Q: The target is the ribonuclease VapC, with this sequence: MDVVIDTSVIIAVIAGEPERDGLVELTQGVNLLAPPSVHWEIGNAFSAMLRRRRTTLDRVMEALELYSRVPIRFAQIDLEEAMELADHLGIYAYDAYLLACAQRYRAPLLTLDATLRGQAERLDIKVWEQ

The starting minibinder is: MMTKEEIAKKVLKEIQKKFGLSAPKVDAFEDVLEKIIEKGISLDEAKELIEKEAYEVLPSGSNLSEEDLEEIAKALQELADELR

Predicted complex (target, then binder):
């Protein structure tokens, strides 16, 4: 069974946030999908943490090693479809990429961000349960 | 009696839970709080900074509503007043 995950989920797992154990349990036996945009968002979030001195390079490198071992299938999205969603919902592209991915693969979405969950519900995309 | 750091941490956790925010965004809001404490900024300026910081850290999941931005900004301004 396919489940689309967003960057909030990936970071929570690889950075060891409190949600980690629950997320690992929720994703047992599923195929993880994500648009390639999550790759760039991980880098952006970690670089912001480094600039704020909320983490160290060593800890980031450990998290990225874990990230490399997560079996994520990076799915292509159609940029035109994503822009139609962005215009329809009044959202920025990064959410549209995730929603387009979930629609294209008829897969539920797992996210820790309530706003993205709300956009998925507006499109009748299932939110993967806890 | 809670220290100022403990008060800030508690309020930021309450904001995270209430608005369903991932941790990197809440972490960025500490910088907004520091700016409010240091300089005092208007509600509109706080809303813009919250939206900007959330998006810059992690664009996905950061399409916060105007109502949420206003509530978060007010909560941070109240916390800043308490910590001054």
């Amino acid at each position: 069974m396919d489940v689309v995950i967003d960057t909030s989920v990936i970071i929570a797992v690889i950075a060891g946030e409190p949600e980690r154990d629950g997320l690992v349990e929720l994703t047992q036996g599923v195929n993880l999908l994500a648009p390639p945009s999550v790759h760039w968002e991980i880098g952006n979030a970690f670089s912001a943490m480094l600039r704020r001195r909320r983490t160290t390079l060593d800890r980031v490198m450990e998290a990225l090693e874990l990230y490399s071992r997560v079996p994520i299938r990076f799915a292509q999205i159609d940029l035109e479809e994503a822009m139609e969603l962005a215009d329809h919902l009044g959202i920025y592209a990064y959410d549209a990429y995730l929603l387009a991915c979930a629609q294209r693969y008829r897969a539920p979405l797992l996210t820790l961000d309530a706003t993205l969950r709300g956009q998925a519900e507006r499109l009748d995309i299932k939110v993967w349960e806890q | 009696m809670m220290t100022k750091e403990e008060i800030a941490k508690k309020v930021l956790k309450e904001i995270q839970k209430k608005f369903g925010l991932s941790a990197p965004k809440v972490d960025a809001f500490e910088d907004v709080l520091e700016k409010i404490i240091e300089k005092g900024i208007s509600l509109d300026e706080a809303k813009e900074l919250i939206e900007k910081e959330a998006y810059e850290v992690l664009p996905s999941g950061s399409n916060l509503s105007e109502e949420d931005l206003e509530e978060i900004a007010k909560a941070l301004q109240e916390l800043a007043d308490e910590l001054r």

A: All structures and outcomes here are computed predictions, judged at the binding interface, and none is measured.

Q: What does F19W + Y55F + L58R do to the binder?

A: Predicted affinity is far lower. Binder F19 grazed target A114, Y55 lay against target Y92, and L58 against target T7 and E41. Now no reliable pose emerges. A long, charged arginine may not fit the leucine's place, but three simultaneous substitutions leave the cause open.

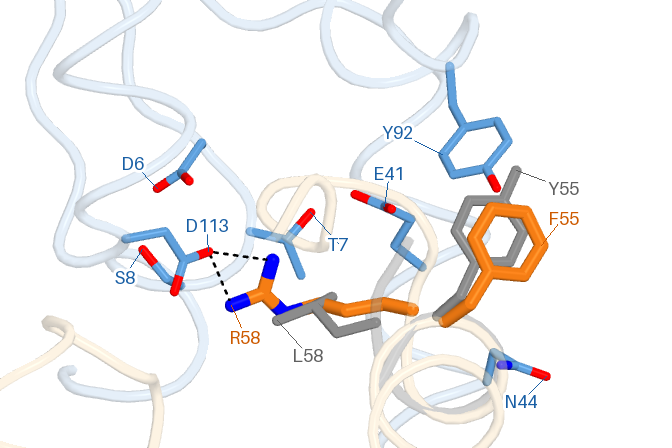
L58R and Y55F near target T7, E41 and Y92, with old side chains gray, new ones orange and target residues blue. In every panel, a dashed line is a polar contact in that particular model; the discussion ignores those that don't recur across predictions.

Q: And A28L + L64V?

A: The modelled interface deteriorates sharply, leaving no dependable pose. Binder A28, in helix 2, only brushed target R52, and loop residue L64 only brushed target T115. Such light contacts do not explain the result.

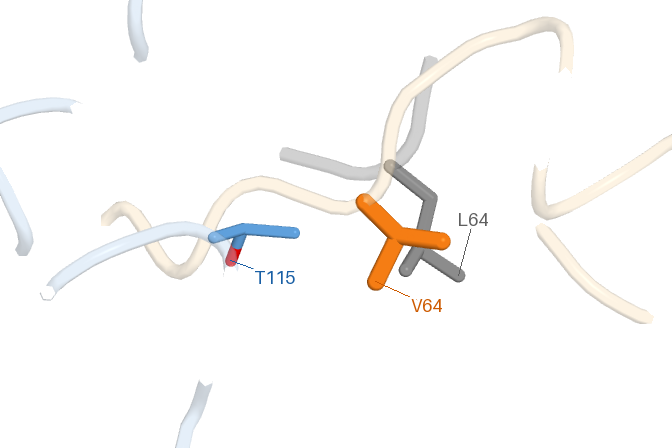
L64V, overlaid on the earlier pose, beside target T115.

Q: How does E51D + E56L fare?

A: It comes out about level in the prediction and is not kept. Binder position 51 loses a faint contact with target Y92. Position 56 still hydrogen-bonds to target N44 through its backbone, which leucine can offer as well as glutamate.

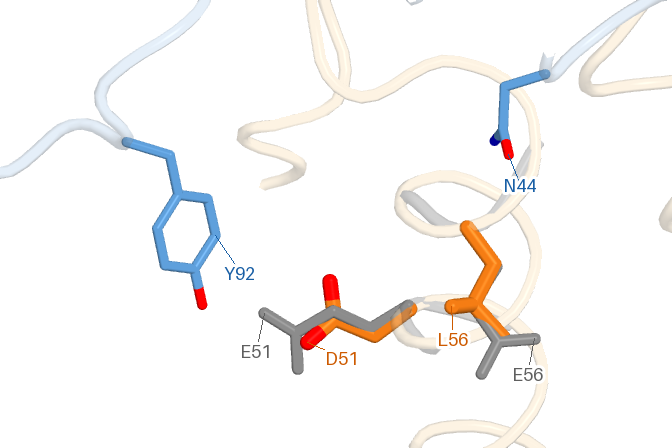
E56L and E51D with target N44 and Y92.

Q: What about A28L + E51K?

A: It is predicted to diminish binding. Neither new side chain steadily touches the target, and binder N63 loses its hydrogen bond to the backbone of target Y92. A pose survives with L28, so that leucine alone probably does not explain the earlier collapse.

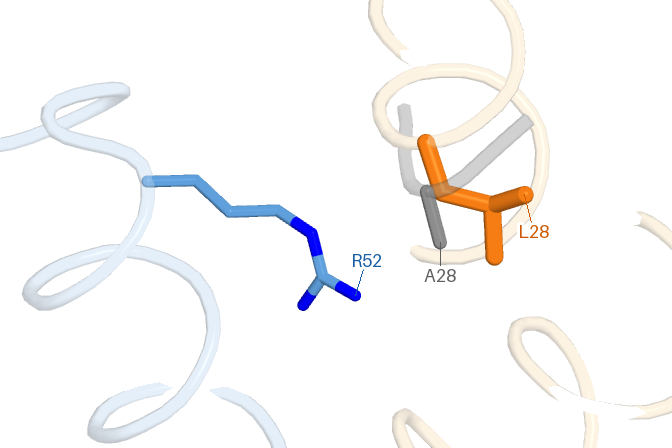
A28L beside target R52.

Q: What happens with F19H + L21I?

A: It is predicted to boost binding and becomes the best design so far. As before, binder position 19 just grazes target A114, and 21 grazes target L112 and D113. Elsewhere, binder V57 gains packing on target A48, while D31 loses its salt bridge to target R54 and N63 its bond to the target Y92 backbone. The pair may subtly reseat the binder, but neither can be credited alone.

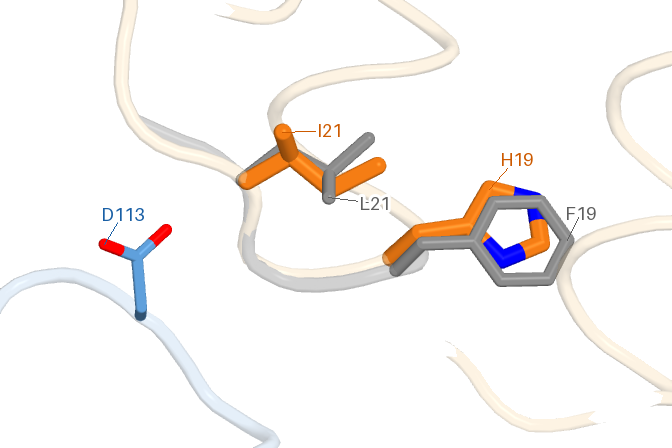
L21I and F19H with target D113.

Q: Building on that, P24F + Y55F?

A: Predicted affinity is much lower. Binder P24, in helix 2, rested on target I11 and M49; phenylalanine keeps both and reaches target S8. Binder F55 still lies against target Y92, but V57 leaves target A48. Despite new polar contacts elsewhere, a bulky ring may suit this hydrophobic patch less than a compact, rigid proline.

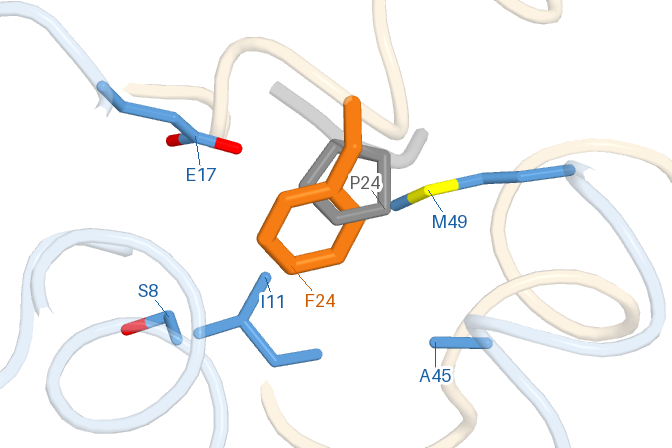
P24F among target S8, I11 and M49.

Q: And G20F + K25H?

A: It comes out behind in the prediction. Binder F20 keeps the backbone hydrogen bond to target A114 and adds packing there. However, binder K25's salt bridge to target D113 becomes a hydrogen bond from histidine, and N63 loses its bond to target D95. Giving up a full positive charge beside an aspartate plausibly contributes.

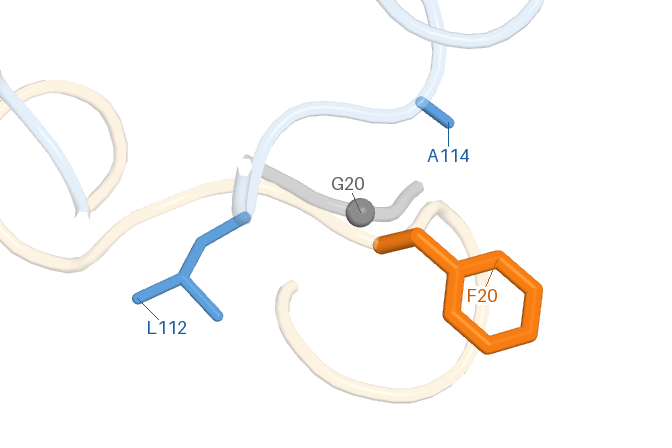
G20F beside target L112 and A114.

Q: What does Y55F + N63G do?

A: Predicted affinity is essentially unchanged, and the candidate is not adopted. Binder F55 still rests on target Y92, suggesting the hydroxyl is dispensable. Binder N63 packed on target I91 and bonded to D95, whereas glycine merely skims target T115, so those contacts also seem expendable.

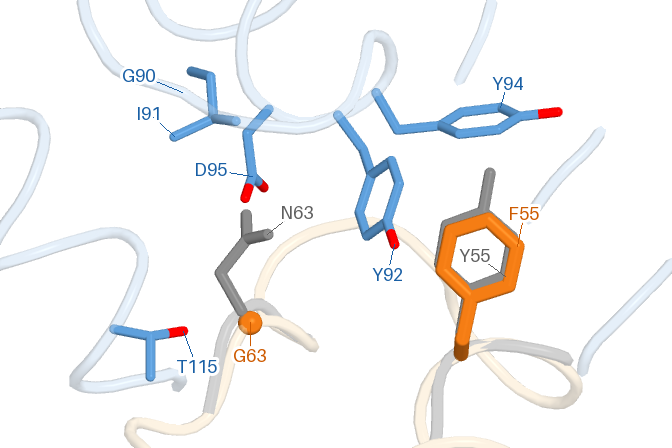
N63G and Y55F near target I91, Y92, D95 and T115.

Q: How about P24L + N63S?

A: It is predicted to impair binding severely. Binder L24 keeps target M49 but trades I11 for A45. Binder S63 keeps target I91 and D95 and adds a bond to the Y92 backbone. Meanwhile, binder S22 loses a hydrogen bond to target D113, and G61 one to target T115. The local gains may come at the cost of seating these loops.

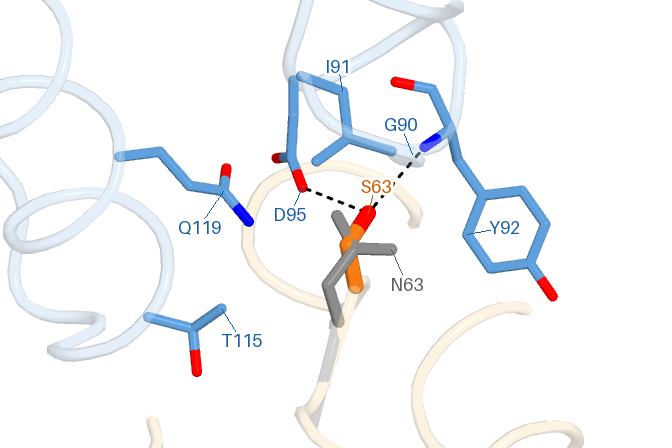
N63S near target I91, Y92 and D95.

Q: And P24F + N63Y?

A: The modelled interface deteriorates greatly. Binder P24 sat on target I11 and M49, and N63 on target I91 and D95, but no credible pose remains. F24 still allowed one earlier, so tyrosine may add crowding at 63.

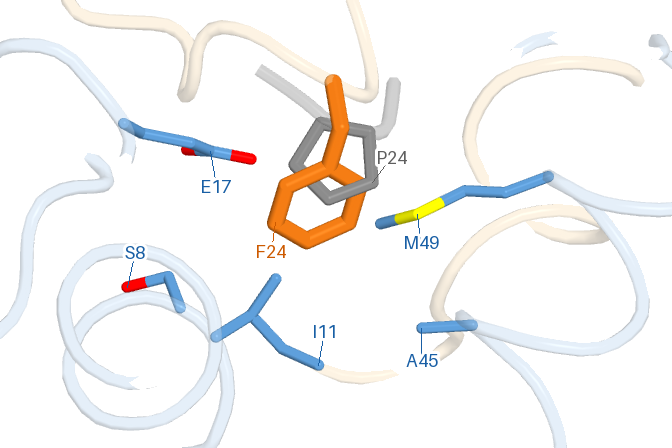
P24F with target I11, A45 and M49.

Q: What comes of E30K + N63T?

A: It falls far behind in the prediction, without a settled pose. Binder E30 formed a salt bridge with target R54, which lysine would be expected to repel. Branched threonine may also disturb the binder loop by target I91 and D95; the effects cannot be separated.

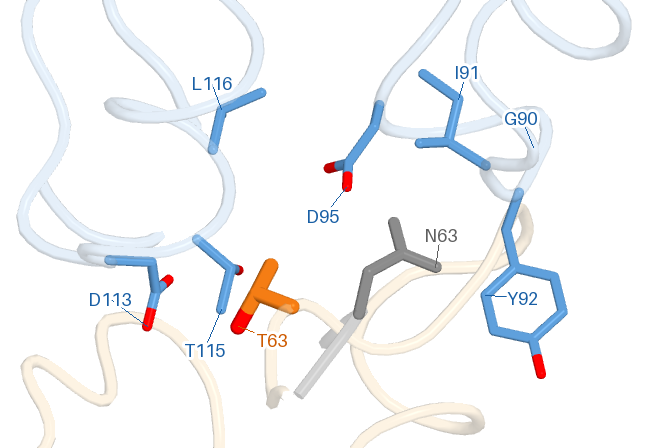
N63T, overlaid on the earlier pose, near target I91, Y92 and D95.

Q: What about P24L + A28V + N63S?

A: Predicted affinity is far lower. Binder L24 retains target I11 and M49, V28 still brushes target R52, and S63 adds a bond to the target Y92 backbone. Yet binder S22 again loses a bond to target D113, D31 its salt bridge to target R52, and S60 its packing on target Y94. Filling proline's place is apparently not enough; its backbone constraint may matter.

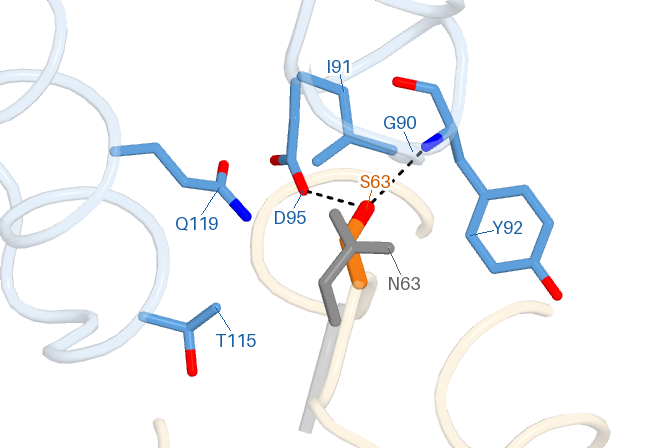
N63S with target I91, Y92 and D95.

Q: And A23N + V57E?

A: It is predicted to diminish binding drastically, and the pose becomes uncertain. Binder A23 hardly reached target E17, while V57, in helix 3, packed on target A48 and bonded through its backbone to N44. A charge against that small nonpolar side chain is a plausible cause, though not isolated.

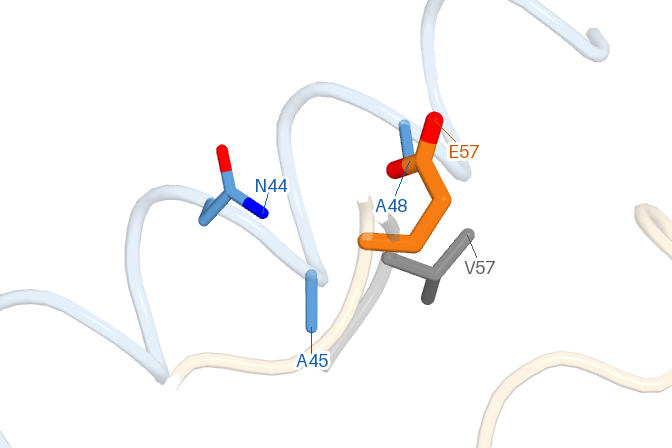
V57E, overlaid on the earlier pose, by target N44, A45 and A48.

Q: How does A23S + N63S do?

A: The modelled interface deteriorates. Binder S23 stays marginal to target E17, and S63 keeps target I91 and D95, but G61 again loses its backbone bond to target T115. The decline is smaller than when N63S accompanied P24L, hinting that replacing the proline carries its own cost.

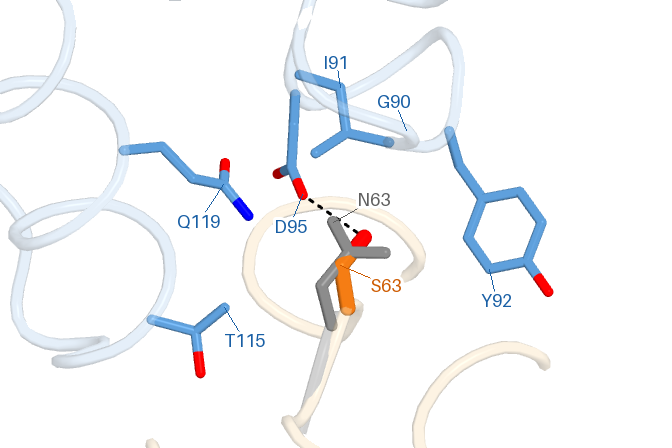
N63S near target I91, D95 and T115.

Q: What does A28N + G61Y do?

A: It is predicted to impair binding heavily, with no trustworthy pose. Binder A28 only skimmed target R52, but G61 brought its backbone close enough to bond to target D95 and T115. There is probably little room for tyrosine there, although A28N may contribute.

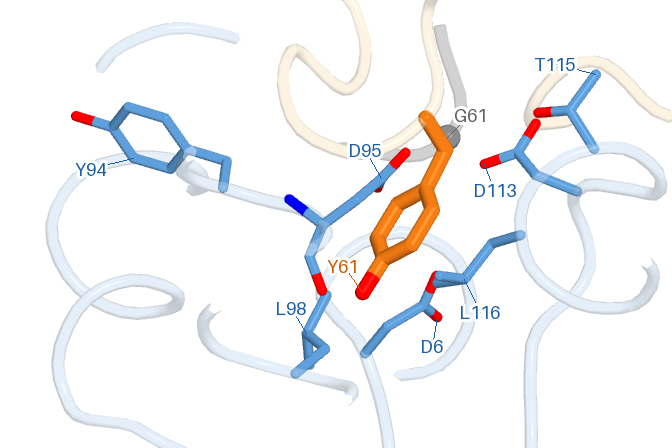
G61Y, overlaid on the earlier pose, among target Y94, D95 and T115.

Q: And Y55F + N63S?

A: Predicted affinity is lower. Binder F55 keeps target Y92, while S63 gives up packing on target I91 and the bond to D95, leaving only glancing contacts. Since Y55F + N63G was level, serine appears less suitable than glycine here, perhaps because of the loop shape it prefers.

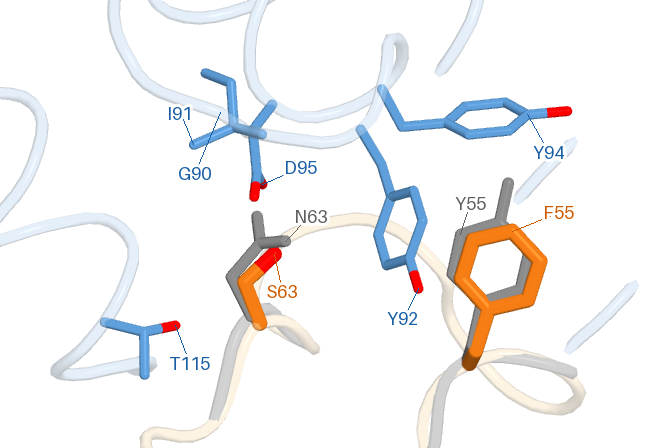
N63S and Y55F near target I91, Y92 and D95.

Q: What happens with A8I + H19F + S65P?

A: The modelled interface improves, making this the best design so far. Binder position 8, in helix 1, stays off the target, the restored F19 still grazes target A114, and P65 newly brushes target T115. Binder N63 even loses its bond to target D95. Contacts do not explain the gain; isoleucine might firm up the fold, or proline stiffen the loop.

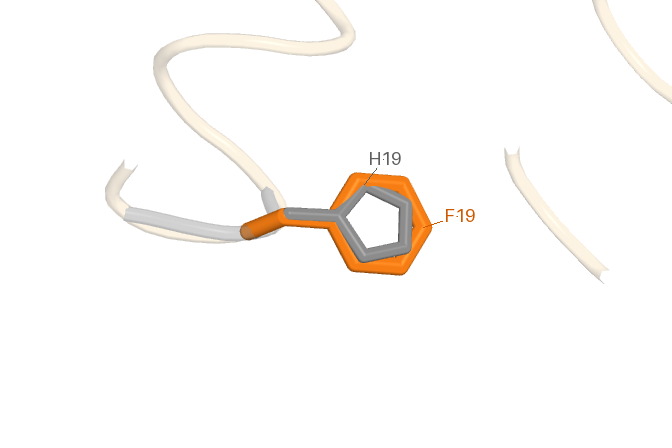
H19F, with no target residue close enough to be drawn.

Q: From there, D27S + A28P + V57N?

A: It comes out far behind in the prediction, with no convincing pose. Binder D27 bonded through its backbone to target R52, A28 brushed that arginine, and V57 engaged target N44 and A48. Proline could distort helix 2, serine removes a negative charge near R52, and asparagine makes a nonpolar contact polar. Any could be responsible.

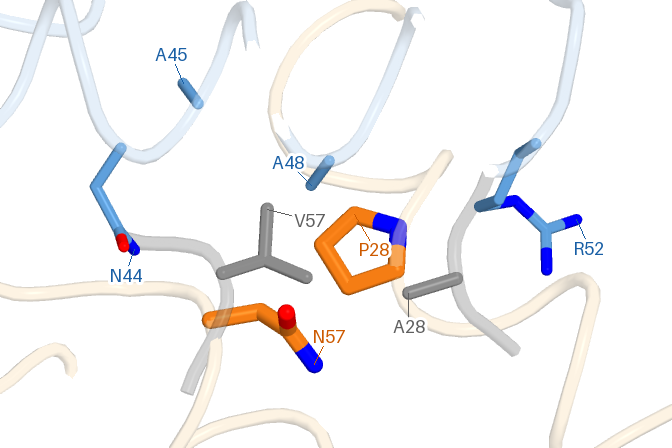
V57N and A28P, overlaid on the earlier pose, near target N44, A48 and R52.

Q: And G20A + I21R?

A: Predicted affinity is much lower, and no reliable pose is found. Binder G20 bonded backbone to backbone with target A114, and I21 lightly touched target L112 and D113. Even phenylalanine at 20 preserved a pose, so suspicion leans toward arginine displacing a hydrophobic residue that may support this loop.

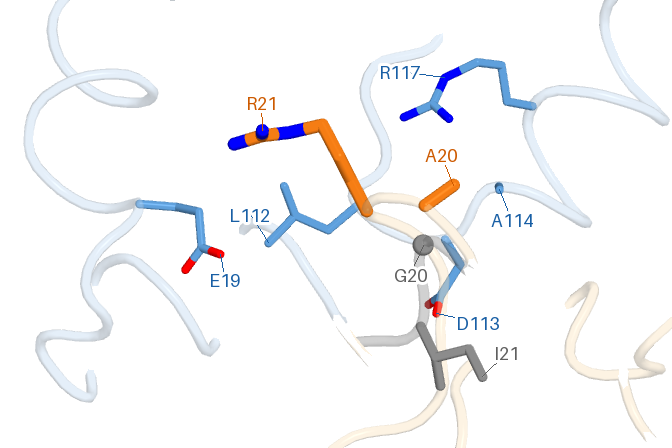
I21R and G20A, overlaid on the earlier pose, near target L112, D113 and A114.

Q: Which design is best overall?

A: The one carrying A8I + L21I + S65P, with position 19 back to phenylalanine. Its modelled interface is confident, and it is predicted to bind far better than the start: MMTKEEIIKKVLKEIQKKFGISAPKVDAFEDVLEKIIEKGISLDEAKELIEKEAYEVLPSGSNLPEEDLEEIAKALQELADELR

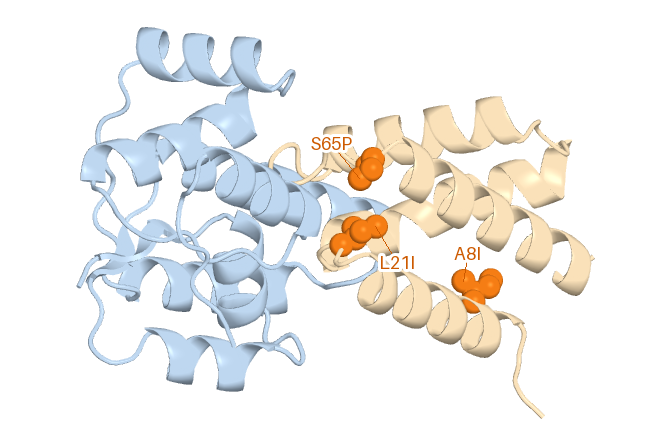
The final complex, with the target pale blue, the binder pale orange and side chains that differ from the start as orange spheres.

Q: What does this target want from a binder?

A: The predictions favor keeping the central contacts and refining their surroundings, though no substitution was assessed alone.

On one side, binder G20 bonds to the target A114 backbone, while S22 and positively charged K25 hold target D113. Compact P24 covers target I11 and M49, and acidic E30 and D31 face the target's arginines, with both reaching R52 and E30 also R54.

On the other, an aromatic ring at binder 55 meets target Y92, the backbone of 56 and 57 bonds to target N44, and nonpolar V57 meets target A48. Binder L58, P59 and S60 gather around target E41, with serine supplying hydrogen bonds, and tiny G61 approaches target D95 and T115. Asparagine or glycine suits binder 63.

The predictions disfavor candidates with larger residues at binder 24 or 61, a positive charge at 21, 30 or 58, polar residues at 57, or serine, threonine or tyrosine at 63. Extra contacts alone do not ensure higher predicted affinity.